# Editing a minibinder against a bacterial cupin

The target is a bacterial cupin type-2 domain-containing protein.

Target sequence: MEVKNIETELKNAPIDKGASIKIAKLTGDDALSIFAAEVAPHSRLNPHYHTSGIETYQVYRGTGLMRIGRPDGETAVWTDELHVKTGDCFSIPEGSVHQIVNESDAPLMVIFSCPAAHLGNDRFFVKD

Starting minibinder: NELVRKLLAFFKEKQAEFRDLMAEGNKEVEENPDVSEEDRKAFYKFRNAGFLFFFPVIDALRELLQ

This is the structural model for those sequences.
Amino acid sequence: MEVKNIETELKNAPIDKGASIKIAKLTGDDALSIFAAEVAPHSRLNPHYHTSGIETYQVYRGTGLMRIGRPDGETAVWTDELHVKTGDCFSIPEGSVHQIVNESDAPLMVIFSCPAAHLGNDRFFVKD
Amino acid sequence: NELVRKLLAFFKEKQAEFRDLMAEGNKEVEENPDVSEEDRKAFYKFRNAGFLFFFPVIDALRELLQ
């Protein structure tokens, strides 16, 4: 049984090429995996969506803005924005474009859970 | 209603098949140096339009089951 620590894994995590933020897999299987992500100060996730399965978020440290929308051509139509802070939990349904934005001077760290495919063949980026 | 459940299963299966093809397409347009920027953008527009077809159909079928 392998135990992984959120902050240790984020410290060593590379920037995910698609997302443009640090992402580390913590635990889980194909049906349910848990990841940590770190958005550097004044940085943002590349916006994307998934076709199947919910994606849950817990803000582990920091504050952010979660933009939510739907795909439209090459980009997104943004329909909602949520201001989130340490301890907040929320869900992103399948089909929703989402982008977490860190406007602060400190790192934003989140824990998210989803099917493993959301970091593989079920992840579709739109233009920022 | 059983017809609605059959239709939902059908469209979810076809969406999954389309998703797998789009993941292959993403890899092709992003990794193949012979793919132009214009063709890559056209592929992304096609992909997004395809999922925009599936999303409201599936949502409507789920709503009918409630």
């Amino acid at each position: 049984m392998e135990v992984k620590n959120i902050e240790t894994e984020l410290k060593n995590a590379p920037i995910d090429k698609g997302a443009s933020i640090k992402i580390a897999k913590l635990t889980g299987d194909d049906a349910l995996s848990i990841f940590a992500a770190e958005v550097a100060p004044h940085s943002r996730l590349n916006p994307h969506y998934h076709t199947s399965g919910i994606e849950t978020y817990q803000v582990y440290r920091g504050t952010g803005l979660m933009r939510i929308g739907r795909p439209d051509g090459e980009t997104a139509v943004w329909t909602d924005e949520l201001h989130v802070k340490t301890g907040d939990c929320f869900s992103i349904p399948e089909g929703s474009v989402h982008q977490i934005v860190n406007e602060s001077d400190a790192p934003l760290m989140v824990i998210f859970s989803c099917p493993a495919a959301h970091l593989g063949n079920d992840r579709f980026f739109v233009k920022d | 209603n059983e017809l609605v459940r059959k239709l939902l299963a059908f469209f979810k299966e076809k969406q999954a098949e389309f998703r797998d093809l789009m993941a292959e397409g993403n890899k092709e347009v992003e990794e193949n140096p012979d793919v132009s920027e214009e063709d890559r953008k056209a592929f992304y527009k096609f992909r997004n339009a395809g999922f925009l077809f599936f999303f409201p159909v599936i949502d409507a079928l789920r709503e009918l089951l409630q």

Every structure described here, and every gain, loss or absence of change, comes from computation rather than measurement.

## Q15K

Gln15, in the binder's first helix, only grazes the target's Thr51. With Q15K, predicted binding is improved, and this mutant becomes the best design so far. Lys15 hydrogen-bonds to the backbone of Thr51 and forms a salt bridge with the target's Glu94, although binder Phe55 loses contact with target Tyr49. Lysine's reach and positive charge probably suit this acidic loop better than a neutral amide does.

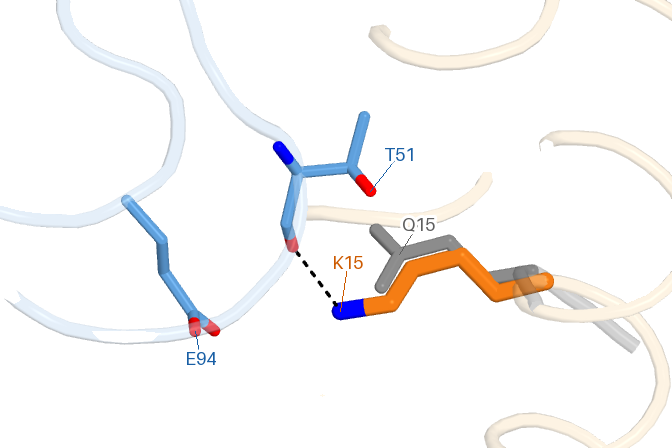
Q15K beside target Thr51 and Glu94, with the old side chain in gray, the new one in orange and target residues in blue. Here and below, any dashes link polar atoms that lie close in one sampled model; the text follows the consensus of the predictions, so the two can differ.

## F10E

Phe10, also in the first helix, has no lasting contact with the target. F10E leaves predicted binding essentially unchanged and is not kept. The glutamate makes no lasting contact either, which may explain the indifference, though binder Phe55 regains target Tyr49.

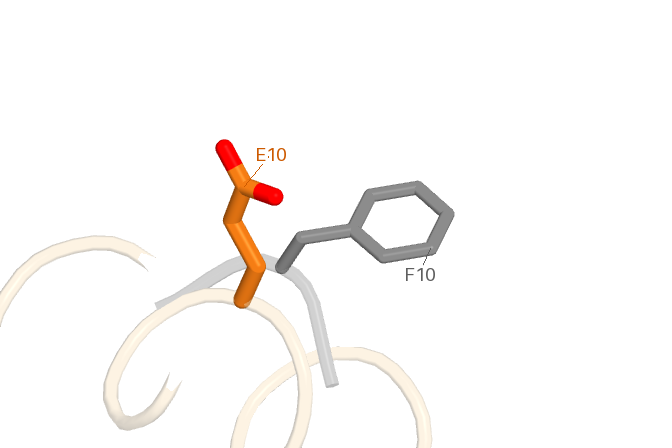
F10E, with no target residue near enough to be drawn.

## D20N and M22Y

Both edits fall in the first helix, where Asp20 hydrogen-bonds to the target's Asn121 and Met22 rests against its Phe124. The mutant comes out far behind in the prediction and is dropped. It has no reliable bound model. Removing the charge may weaken the hydrogen bond, or a rigid tyrosine may fit poorly where flexible methionine lay.

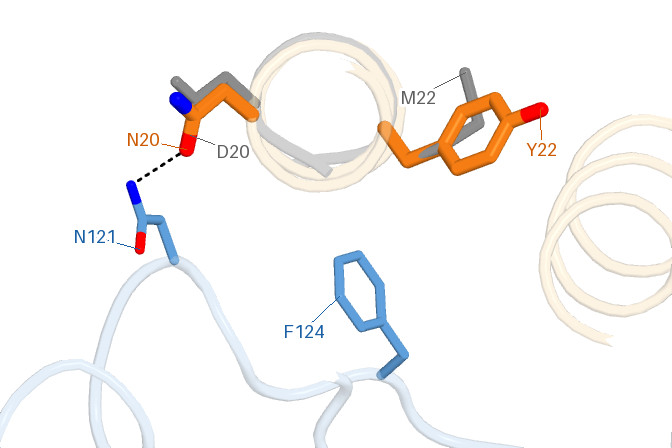
D20N and M22Y near target Asn121 and Phe124.

## F51L

The binder's Phe51, in the second helix, nestles against target Tyr49, Thr51 and Phe124. F51L is predicted to impair binding and is set aside. Its position on the target becomes uncertain. Leucine is still hydrophobic, so the site probably depends on the size and flat face of the phenyl ring.

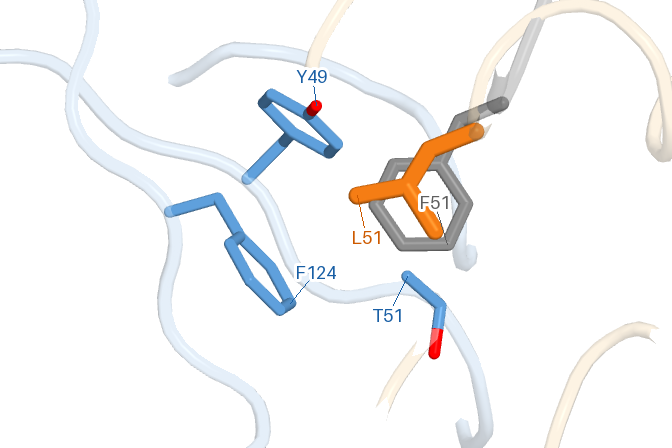
F51L among target Tyr49, Thr51 and Phe124.

## N26Y and F51R

Asn26, in the first helix, lies against the target's Phe124, which binder Phe51 also touches. Together, N26Y and F51R bring a large predicted loss and are discarded. No dependable complex emerges. Putting a charge between aromatic target residues is a plausible cause, but the bulkier side chain at 26 could contribute.

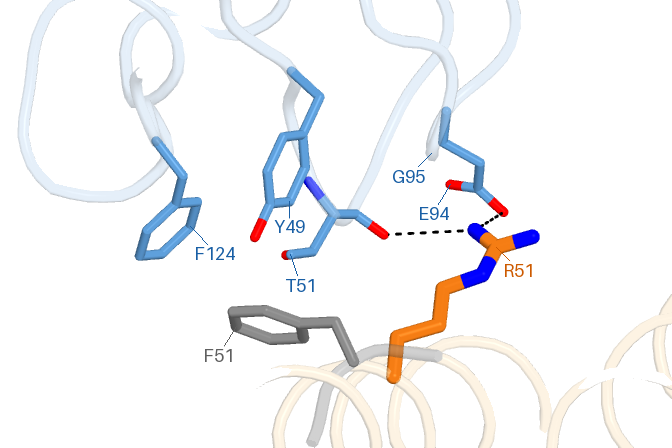
F51R with target Tyr49, Thr51, Glu94, Gly95 and Phe124.

## N48V and F51Y

In the second helix, Asn48 hydrogen-bonds to target Tyr49 and the backbone of Gly73, and touches Pro71. N48V replaces it, while F51Y adds a hydroxyl to the neighboring ring. The modelled interaction gets much weaker, and neither edit is retained. The binding arrangement is unresolved. Valine cannot make the amide's hydrogen bonds, and the hydroxyl may lack room or a partner.

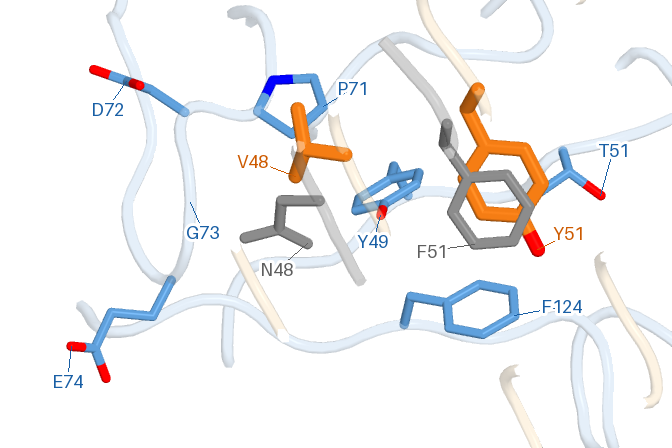
N48V and F51Y near target Tyr49, Thr51, Pro71, Gly73 and Phe124.

## N26S and R47V

Asn26 and the second helix's Arg47 both contact the target's Phe124, and Arg47 also hydrogen-bonds to the backbone of Phe125. With N26S and R47V, predicted binding is sharply reduced, so the pair is rejected. The mutant cannot be placed with confidence. Valine lacks arginine's length and hydrogen-bond donors, a likely cost, although the serine's share is unknown.

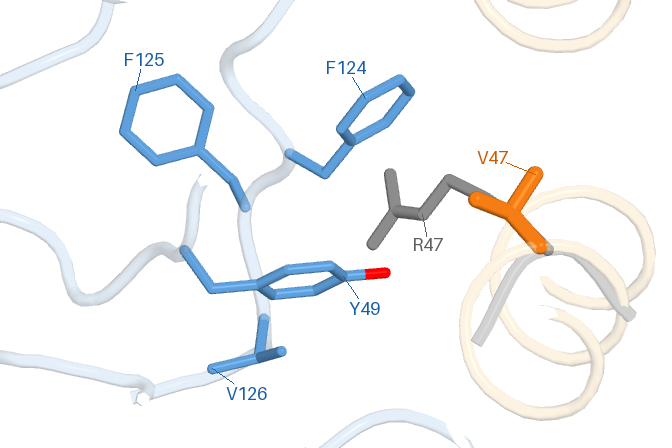
R47V near target Tyr49, Phe124, Phe125 and Val126.

## N26M and Y44L

N26M again alters the binder residue beside target Phe124, and Y44L replaces a second-helix tyrosine that just brushes target Gly73. This mutant falls far behind in the prediction and goes no further. It yields no trustworthy complex, and the modest original contacts do not explain so large an effect.

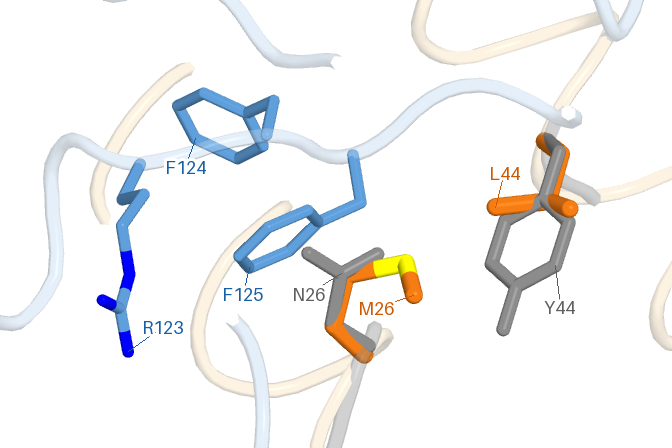
N26M and Y44L with target Arg123, Phe124 and Phe125.

## N26T and P33E

N26T puts a short, branched side chain beside the target's Phe124. P33E changes a proline in the binder's connecting loop that has no persistent target contact. The result is a predicted gain, and both edits are carried forward. Thr26 only skims Phe124, while binder Ala23 now leans against that ring, and Glu33 makes no steady contact. The first helix may settle better, or the loop may benefit from losing its proline; the two effects cannot be separated.

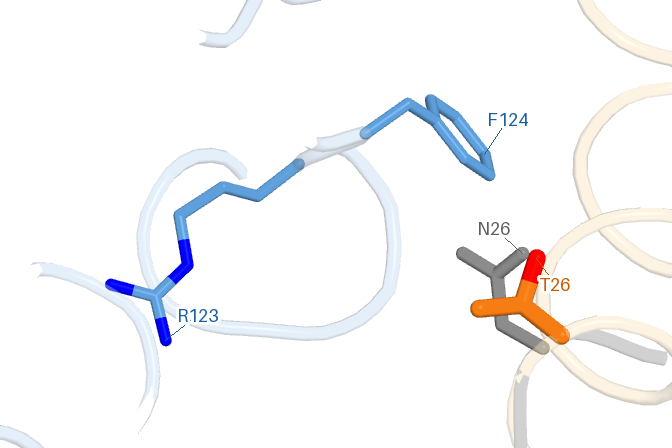
N26T beside target Arg123 and Phe124.

## K12E and A23S

In the first helix, Lys12 has no regular target partner, whereas Ala23 touches target Asn121 and Phe124. K12E with A23S comes out ahead in the prediction, giving a new best design so far. Ser23 keeps both neighbors and Glu12 finds none. A small polar residue seems compatible with this spot, but the contacts do not reveal the source of the gain.

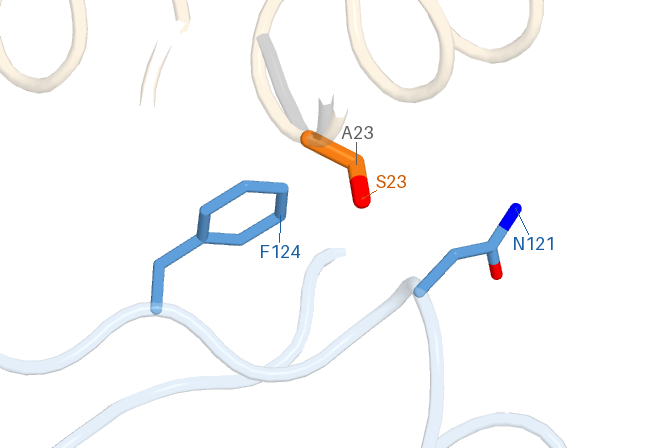
A23S against target Asn121 and Phe124.

## L52G and V57P

These edits lie in the second helix, where Leu52 covers the target's Pro71 and Val57 has no stable target contact. They are predicted to impair binding severely and are abandoned. Neither new residue holds a contact. Binder Ser23 also loses target Phe124, and binder Glu12 approaches the like-charged target Glu94. Glycine removes a hydrophobic contact, and a second proline directly after binder Pro56 probably distorts the helix.

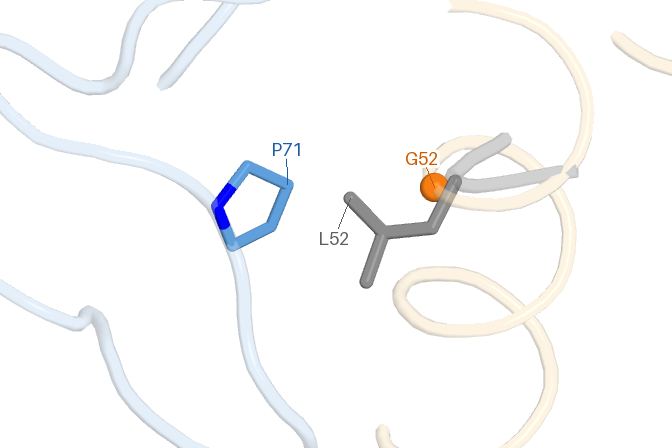
L52G beside target Pro71.

## A49G and D59A

The binder's Ala49 and Asp59 belong to the second helix, and neither engages the target consistently. After A49G and D59A, the modelled interaction gets stronger, and both edits stay. The replacements make no lasting contacts either, so the reason is unclear. Alanine favors a helix more than aspartate does, but glycine usually works the other way.

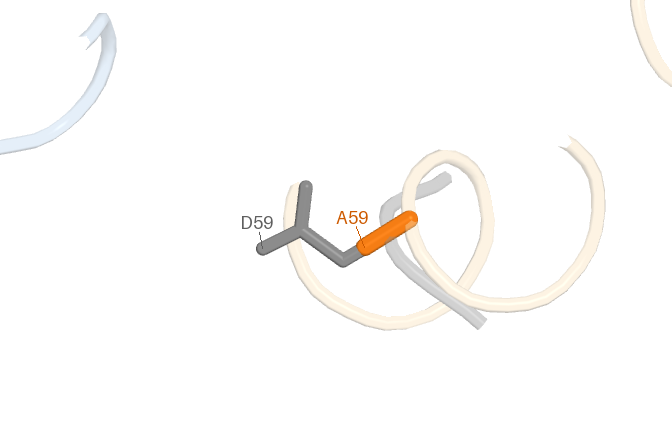
D59A, with no target residue within drawing range.

## F53A and P56A

Phe53 and Pro56 likewise sit in the second helix without steady target partners. Changing both to alanine gives a predicted gain, and this becomes the best design so far. Neither alanine takes up a contact, and binder Glu12 now lies near target Glu94, which should not help. Replacing proline restores a backbone hydrogen-bond donor and may steady the helix carrying Phe51 and Phe55, though F53A could also contribute.

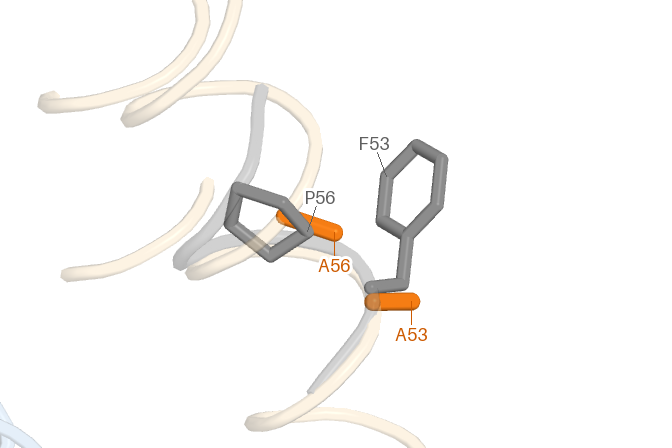
F53A and P56A, with no target residue close enough to show.

## S23K

The binder's Ser23 fits against target Asn121 and Phe124. With S23K, predicted binding is reduced, so serine remains. Lys23 keeps Asn121 but loses Phe124, and the hydrogen bond from binder Asp20 to Asn121 disappears. Binder Arg19 gains contact and a hydrogen bond with target Thr51, apparently too little to compensate. The long side chain probably disturbs a spot suited to small ones.

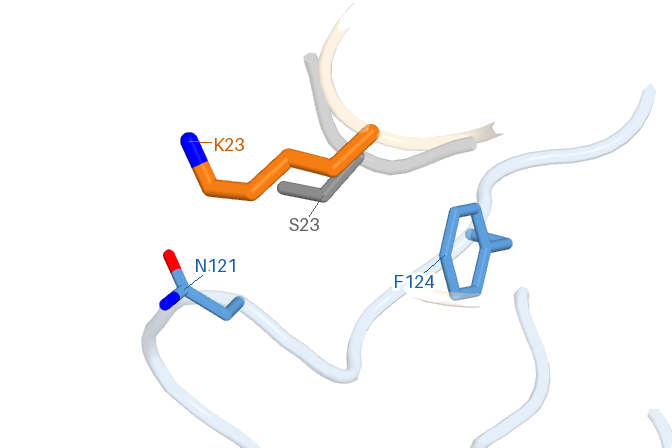
S23K beside target Asn121 and Phe124.

## S23T and F51W

S23T adds a methyl group beside target Asn121 and Phe124, while F51W enlarges the ring that meets target Tyr49, Thr51 and Phe124. A large predicted loss follows, and the pair is not adopted. No convincing bound arrangement is found. Either enlargement could crowd the surface around Phe124.

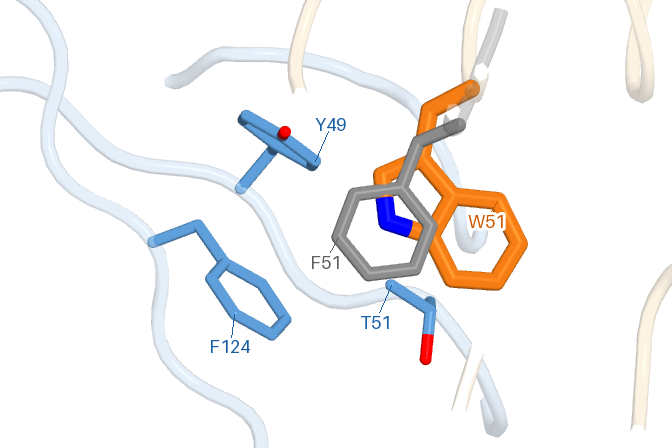
F51W among target Tyr49, Thr51 and Phe124.

## R47M and F55Y

Binder Arg47 holds target Phe124 and the Phe125 backbone, and Phe55, two helical turns along, rests on target Tyr49, Thr51 and Gly95. With R47M and F55Y the modelled interaction weakens greatly, so both are left behind. The complex is too uncertain to read contacts from. Methionine, like valine earlier, cannot supply arginine's hydrogen bond, and tyrosine's hydroxyl may fit poorly against the target loops.

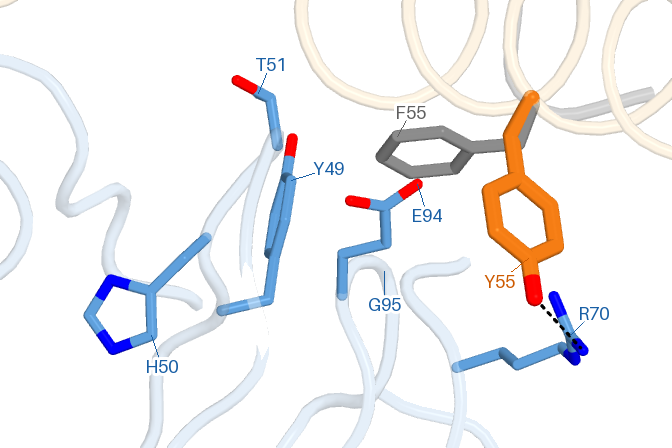
F55Y near target Tyr49, His50, Thr51, Arg70, Glu94 and Gly95.

## M22E and F55M

M22E puts a charge on the binder residue lying against target Phe124, and F55M removes the ring that meets target Tyr49, Thr51 and Gly95. The mutant comes out far behind in the prediction and is not kept. Glu22 scarcely reaches Phe124, Met55 retains only Gly95, and binder Lys15 loses its salt bridge to target Glu94. Thinner hydrophobic packing at both positions is the likely reason.

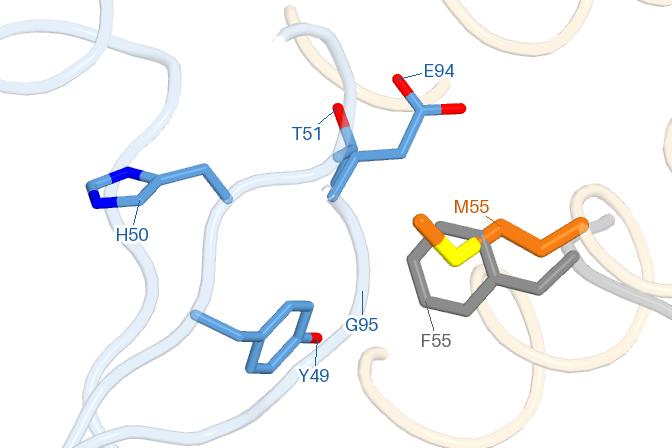
F55M near target Tyr49, His50, Thr51, Glu94 and Gly95.

## The final design

The overall best is the mutant made by F53A and P56A, which also carries K12E, Q15K, A23S, N26T, P33E, A49G and D59A. Its modelled interface is confident, and its predicted binding is far better than that of the starting design.

Final sequence: NELVRKLLAFFEEKKAEFRDLMSEGTKEVEENEDVSEEDRKAFYKFRNGGFLAFFAVIAALRELLQ

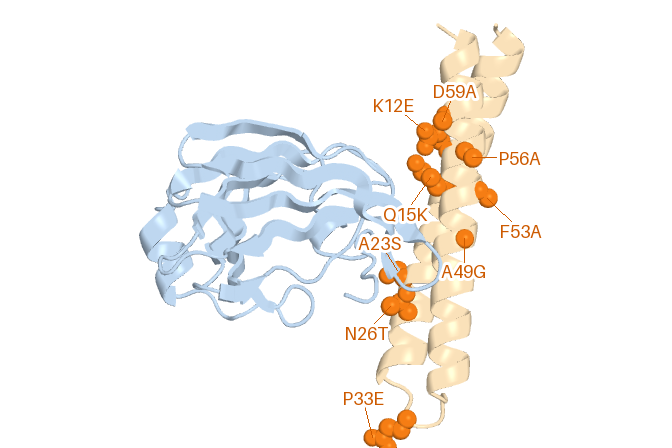
The final complex, with the target in pale blue, the binder in pale orange and side chains that differ from the start as orange spheres.

## What this target wants from a binder

The predictions favor hydrophobic packing against the target's loops, especially around Tyr49, Thr51 and Phe124. Binder Phe51 spans these residues, with Phe55 and Met22 on either side and Leu52 on target Pro71. Phenylalanine is preferred to leucine at 51. Every mutant with another residue at 22, 52 or 55, or with arginine, tyrosine or tryptophan at 51, also loses in the prediction, though always alongside a second edit.

Around this core, the predictions favor polar side chains with specific partners. The clearest is binder Lys15, which reaches the target's Thr51 backbone and Glu94, a residue also paired with binder Arg62. Paired edits suggest keeping binder Asp20 for target Asn121, Arg47 for the Phe125 backbone, and Asn48 for Tyr49 and Gly73.

Binder position 23 appears to need a small residue such as serine or alanine, and threonine is accommodated at 26. The predictions argue against lysine at 23 and, less directly, against stripping hydrogen-bonding groups from the interface or placing proline within the second helix.